# Fitting a minibinder to an actinomycete glutaredoxin

How can a small helical protein grip a surface where greasy side chains lie among arginines and exposed loop backbone? It must cover the nonpolar groups without stranding polar ones away from water. That is the problem posed by this site on a glutaredoxin from Actinomycetes.

Target sequence: MTAAHDTEPVRITVVDAPGCHFCEDAHEALAAMVRAGHRLEVRTIGVGSSEGRALVQRHRAALSPLVLVDGAFFSHGRLPKGKLLQLLESRPSAPAHATTAEA

Starting binder, 85 residues: SNASEEDIELIAEMRANFLREILGDDEGEIERLIEMAARNLAIVFGVSVRKMRRILRRMLRLLRRNGGRLSEEEQRRIAREVLNQ

Co-folded model of the target and the binder:
Amino acid sequence: MTAAHDTEPVRITVVDAPGCHFCEDAHEALAAMVRAGHRLEVRTIGVGSSEGRALVQRHRAALSPLVLVDGAFFSHGRLPKGKLLQLLESRPSAPAHATTAEA
Amino acid sequence: SNASEEDIELIAEMRANFLREILGDDEGEIERLIEMAARNLAIVFGVSVRKMRRILRRMLRLLRRNGGRLSEEEQRRIAREVLNQ
């Protein structure tokens, strides 16, 4: 079942830092997922900005990048690509309130 | 530097969680992750990378000696001592 391809894109927030190899890898992975057909809206925030510092502090993220999925903490440091794909594929094909999963 | 008590407390809390997460990694990976965290947190808190690295290493040593436990008081003390140099 294809998750969410006809609904709002999944919002990805990346709080990144200069000279950060994990950050470069994360951006590459996200771009590849978009090319593969995943509907992602990627927003990048510098860790040095006021919003970036607040997000890092709020989510206790010692490593860059901090990655949020729809505003919820997902990872910090090396982006676990397999876990992210698993998360994206587990989403319902329609808004969550439209499906009863346990039948 | 004039780190606030709120910054000292937040620095202590953020580092304890991070350090507990990496305790199971090998020594080479731990050193790389500490360096990366030091650079990241130096930006976040507006302090030198050198100071942040010292805080992380001191906390890691104590965490290891205490079986993965480090009191909030000890964490704040280390952060305060290093940041006030």
């Amino acid at each position: 079942m294809t998750a969410a391809h006809d609904t709002e894109p999944v919002r990805i927030t990346v709080v990144d830092a200069p000279g950060c190899h994990f950050c470069e890898d994360a951006h590459e992975a996200l771009a590849a997922m978009v090319r593969a057909g995943h509907r992602l809206e990627v927003r990048t925030i510098g860790v040095g900005s006021s919003e970036g510092r607040a997000l890092v502090q709020r989510h206790r993220a010692a490593l860059s990048p901090l990655v949020l999925v729809d505003g919820a903490f997902f990872s910090h440091g090396r982006l676990p690509k397999g876990k992210l794909l698993q998360l994206l594929e587990s989403r319902p094909s329609a808004p969550a309130h439209a499906t009863t999963a346990e039948a | 530097s004039n780190a606030s008590e709120e910054d000292i407390e937040l620095i202590a809390e953020m580092r304890a969680n991070f350090l507990r997460e990496i305790l199971g990694d090998d020594e080479g990976e731990i050193e790389r992750l500490i360096e990366m965290a030091a650079r990241n947190l130096a930006i976040v808190f507006g302090v030198s990378v050198r100071k942040m690295r010292r805080i992380l290493r001191r906390m890691l040593r104590l965490l290891r000696r205490n079986g993965g436990r480090l009191s909030e008081e000890e964490q704040r003390r280390i952060a305060r001592e290093v940041l006030n140099q």

All structures and binding outcomes here are computed, not measured. Each round makes substitutions in the reference, the best binder so far.

## L10D/I43L/V44Y/F45Y

Binder L10 touches target Q57 and R60, while I43, V44 and F45 together cover target V47, R53, V56 and Q57. Is this variant a tighter or a looser binder than the reference?

Far looser, the model predicts, with no reliable pose. Added charge or bulk may disrupt this patch, but no single substitution can be blamed.

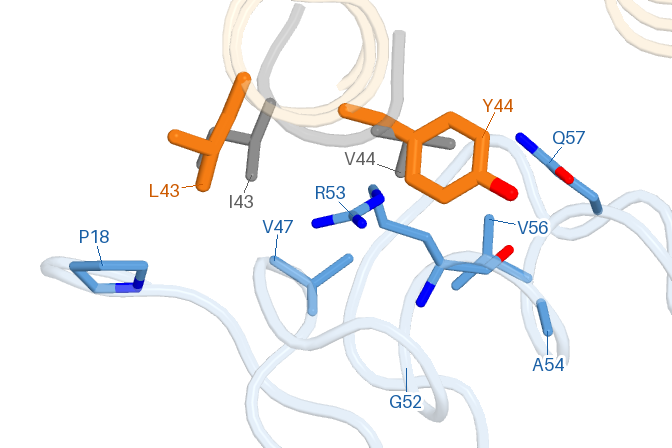
V44Y and I43L overlaid on the earlier pose near target V47, R53, V56 and Q57, with old side chains gray, new ones orange and target residues blue. Only one of the repeated predictions is pictured each time, with dashes for its possible hydrogen bonds; the text counts only contacts that most of the models share.

## M14W/F18Q/E21Q/V44I

Binder M14 meets target V56 and R60, F18 covers target A62 and L63, E21 hydrogen-bonds to target H76, and V44 meets target R53, V56 and Q57. A colleague expects poorer binding; do you agree?

The prediction sides strongly with your colleague, and the placement becomes uncertain. Tryptophan may crowd the interface, while glutamine gives up an aromatic contact.

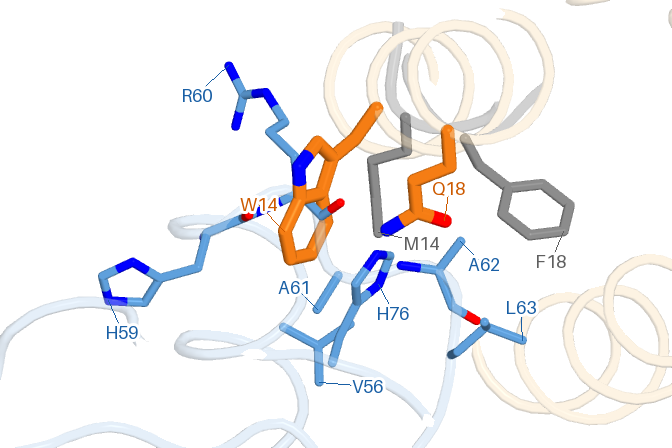
M14W and F18Q overlaid on the earlier pose near target R60, A62 and L63.

## L83A

Binder L83, in helix 4, has no lasting target contact. With only L83A, would binding remain the same?

No, it is predicted to decrease. A83 is also out of contact, but target L63 trades binder L33 for N40 as a neighbor. Shortening the leucine may alter the binder's own packing.

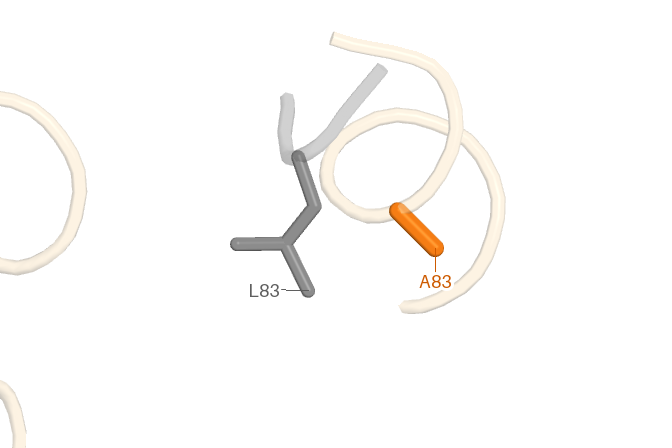
L83A, with no target residue near enough to draw.

## F18Y

Binder F18 rests against target A62 and L63. Does F18Y improve recognition?

No, predicted recognition worsens, and the pose is unresolved. Tyrosine adds only a hydroxyl, which this nonpolar spot probably accommodates poorly.

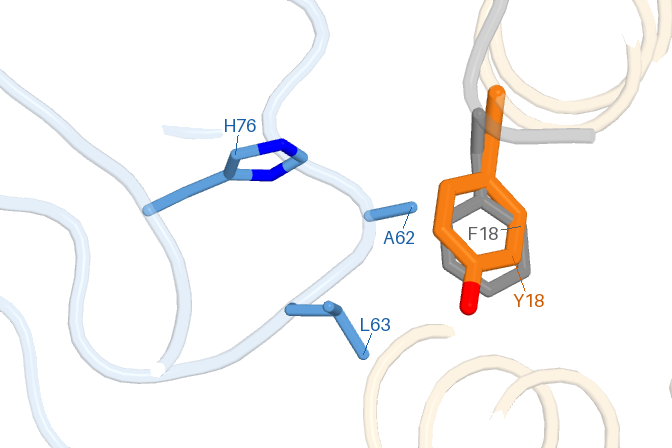
F18Y beside target A62, L63 and H76.

## F18V/E21N/N40Y/F45L

Binder F18, E21 and F45 meet target A62/L63, H76 and Q57, respectively. Binder N40 hydrogen-bonds to target S64 and the backbone of A61 and A62. Will the variant be tighter or looser?

Much looser by computation, without a trustworthy pose. Shrinking two aromatics while wedging a ring against the target loop could each contribute.

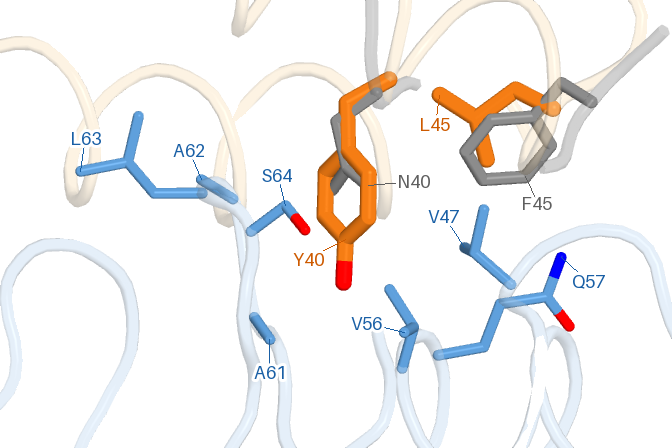
N40Y and F45L near target Q57, A61, A62 and S64.

## F45L

Binder F45, on helix 2, lies against target Q57. Is your colleague right to suspect that F45L alone weakens binding?

Yes, predicted binding falls, and no clear pose emerges. Leucine is still hydrophobic, so the ring's broad face probably matters.

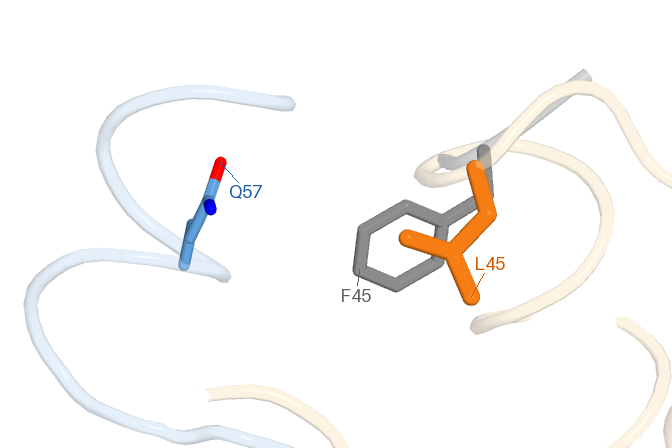
F45L beside target Q57.

## M36I

Binder M36, on helix 2, touches target F22. If M36I were the only difference, would binding stay the same?

No, it is predicted to increase. I36 reaches both F22 and L63 of the target, although binder N40 now touches target S64 without a hydrogen bond. A stiffer, branched side chain may fit this hydrophobic patch better. M36I joins the reference.

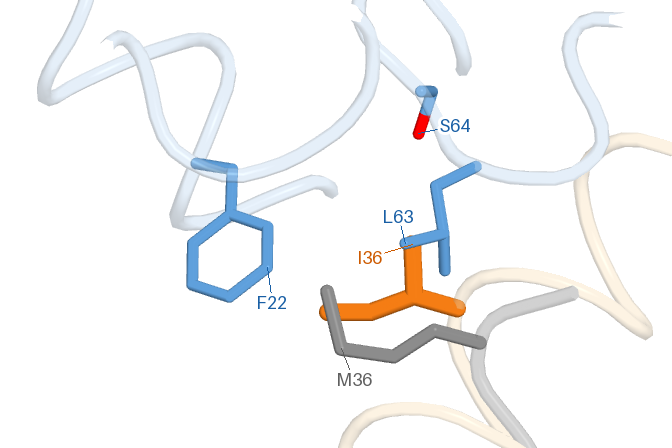
M36I among target F22, L63 and S64.

## A3N/M14I/N40T

Binder A3 lies outside the interface, M14 meets target V56 and R60, and N40 bonds to the target backbone at A61 and A62. Does this trio improve recognition?

Yes, modelled recognition improves. N3 stays out of contact, I14 touches target R60 and A62, and T40 touches A62 while hydrogen-bonding to S64. Compact, branched residues may suit this loop, though their contributions cannot be separated. All three are kept.

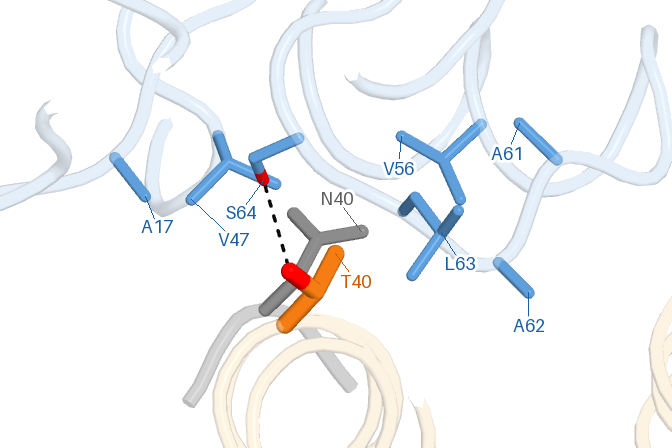
N40T near target A61, A62, L63 and S64.

## I14D/A37M/V44T

Binder I14 and A37 both contact target A62, with I14 also at R60. Binder V44 meets target R53, V56 and Q57. Tighter or looser?

Far looser in the prediction, with no dependable pose. Two nonpolar contacts turn polar, and methionine may overfill the alanine's space.

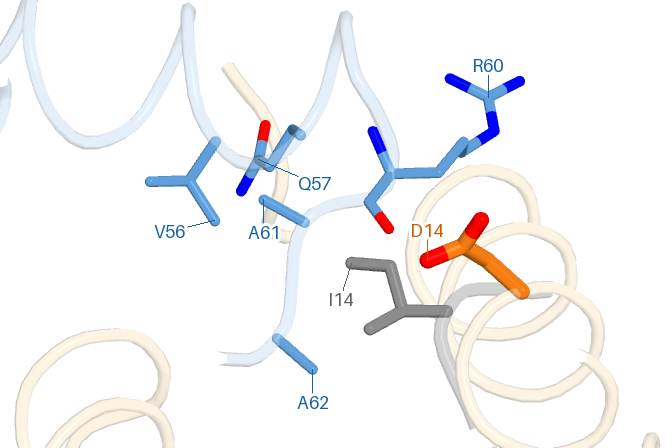
I14D overlaid on the earlier pose near target V56, R60 and A62.

## L10E/E13R/I36M

Binder L10 touches target Q57, E13 forms a salt bridge with target R60, and I36 spans target F22 and L63. Your colleague anticipates weaker binding; what is your opinion?

The computation supports your colleague. E10 only grazes Q57, R13 brings positive charge beside R60, and M36 loses L63. Repulsion and reduced packing are both plausible causes.

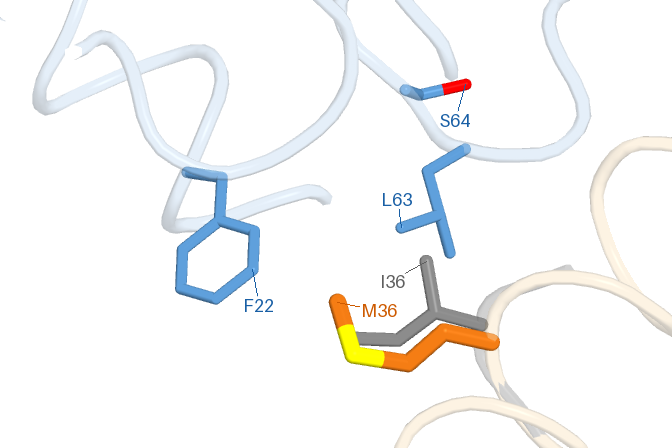
I36M near target F22, L63 and S64.

## L10I/E13D/A37T/F45E

Binder L10 and F45 touch target Q57, E13 pairs with target R60, and A37 meets target A62. Would binding survive these substitutions unchanged?

No, predicted binding drops sharply, leaving the pose undetermined. Losing the ring at 45 is a suspect, given F45L, and aspartate may reach R60 less easily.

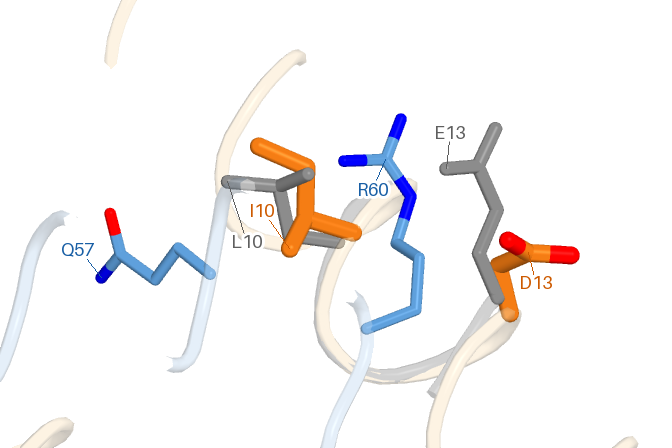
E13D and L10I overlaid on the earlier pose beside target Q57 and R60.

## E13R/L33Y/A37E/F45R

Binder E13 pairs with target R60, L33 touches target F22 and L63, and A37 and F45 meet target A62 and Q57, respectively. Does recognition improve?

No, it is computed to worsen greatly, with no convincing placement. Two new arginines face an arginine-bearing region, and glutamate may crowd A62.

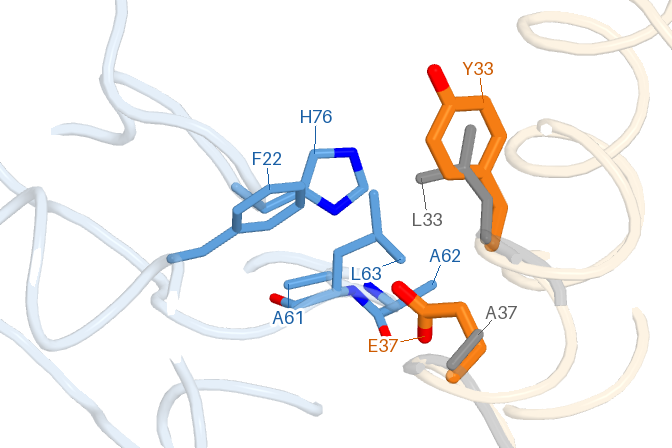
L33Y and A37E overlaid on the earlier pose near target F22, A62 and L63.

## I14V/N17H/I36M

Binder I14 contacts target R60 and A62, N17 just brushes R60, and I36 covers target F22 and L63. Is the variant tighter or looser?

Much looser, as modelled. Yet V14 and M36 keep the same partners, and H17 settles against R60. The contacts do not explain this loss.

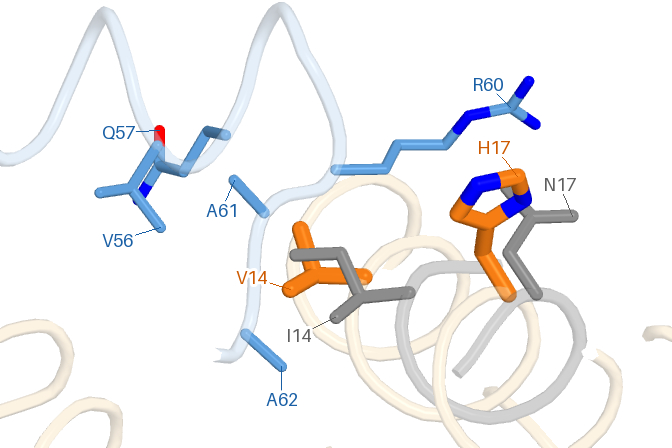
I14V and N17H near target R60 and A62.

## E31R/R32Y/R39K/E74D

None of these four binder residues, three on helix 2 and one on helix 4, steadily touches the target. Is your colleague right to expect poorer binding?

No, stronger binding is predicted. Y32 now meets target F22, and binder L10 regains target R60; the other three stay out of contact. Aromatic packing is a plausible reason, although R32Y is not tested alone. All four enter the reference.

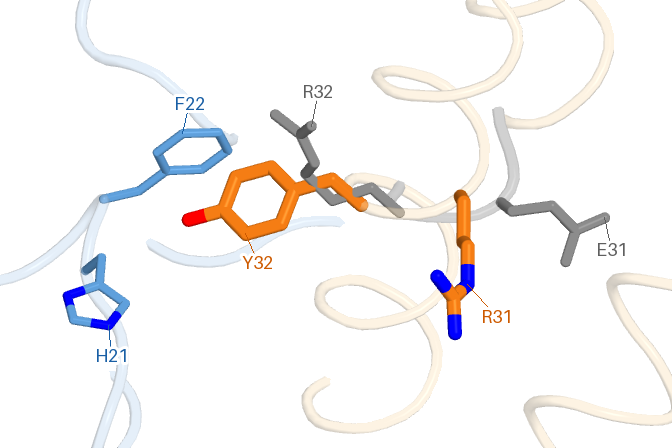
R32Y and E31R, with target H21 and F22.

## L10I/Y32D/I36H/L41F

Binder L10 meets target Q57 and R60, Y32 and I36 share target F22, I36 also reaches L63, and L41 touches target A62. Would binding hold steady?

No, a steep fall is predicted, and the pose is unreliable. Polar replacements probably cover F22 poorly, and phenylalanine may crowd A62.

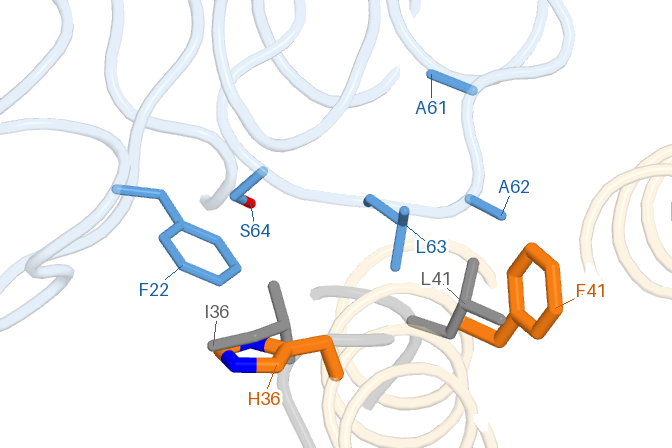
I36H and L41F near target F22, A62 and L63.

## I14M/Y32R/I36M/T40N

Binder I14 touches target R60 and A62, Y32 and I36 cover the target's F22/L63 patch, and T40 hydrogen-bonds to target S64. Does restoring these four starting residues improve recognition?

No, predicted recognition is far worse. M14 shifts from A62 to A61, R32 loses F22, and M36 exchanges L63 for H21. N40 bonds to S64 and the A61 and A62 backbone, but those hydrogen bonds apparently cannot offset the altered packing.

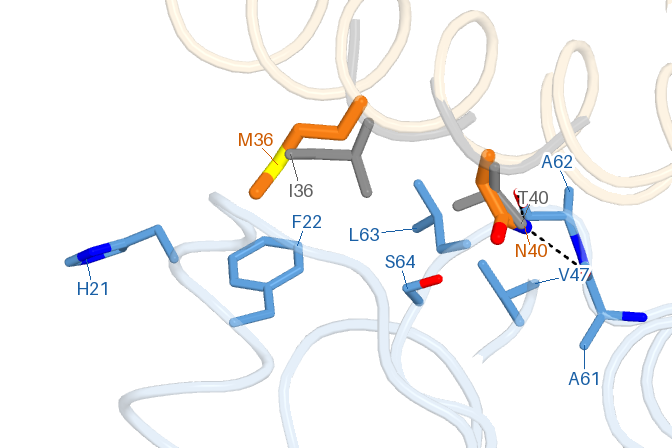
T40N and I36M near target F22, A62, L63 and S64.

## E13V/E21D/L33N

Binder E13 pairs with target R60, E21 bonds to target H76, and L33 touches target F22. Will binding be tighter or looser?

Far looser, the model indicates. V13 touches R60 without a salt bridge, D21 retains H76, and N33 only skims F22 and L63. Binder I36 loses both those partners, and L10 loses R60. New contacts, from binder Y32 to the target H21 backbone and I43 to target P18, seem too little compensation.

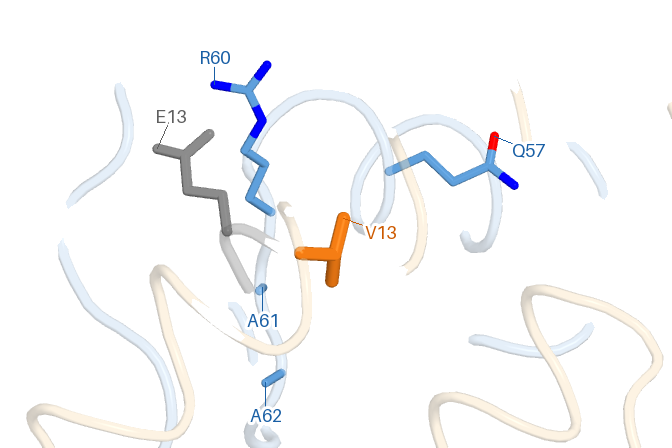
E13V near target Q57 and R60, with the old binder overlaid on the new pose.

## The resulting binder

The best design is the reference established by E31R/R32Y/R39K/E74D, which also carries M36I and A3N/M14I/N40T. It is predicted to bind far better than the start, with a confidently modelled interface.

Final sequence: SNNSEEDIELIAEIRANFLREILGDDEGEIRYLIEIAAKTLAIVFGVSVRKMRRILRRMLRLLRRNGGRLSEEDQRRIAREVLNQ

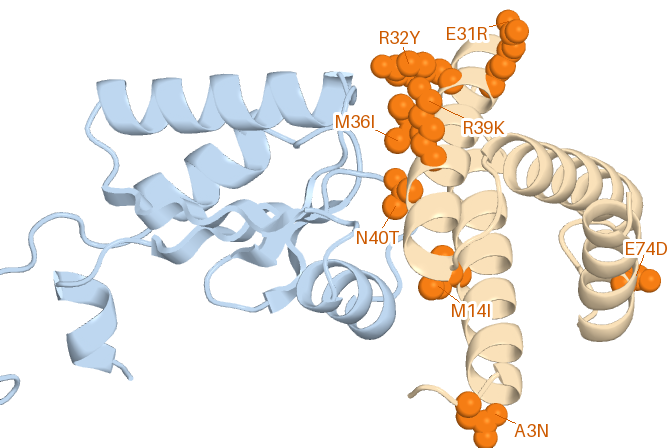
The final complex, with the target pale blue, the binder pale orange and side chains that differ from the start as orange spheres.

## What this target wants

The predictions favor hydrophobic cover for target F22 and L63, supplied by binder F18, Y32, L33 and I36. Around target A62 they favor branched I14, small A37, L41, and T40, whose hydroxyl bonds to target S64. Binder L10, I43, V44 and F45 provide nonpolar packing along target V47 and the R53–Q57 stretch. Binder glutamates supply the polar partners: E13 for target R60, E21 for H76 and E29 for R78.

Single substitutions give the firmest guidance, favoring isoleucine over methionine at binder position 36, phenylalanine over tyrosine at 18, phenylalanine over leucine at 45, and leucine over alanine at 83, outside the interface. More tentatively, the grouped substitutions argue against positive charge facing target R60, bulk against target A62, and polar replacements at the hydrophobic contacts.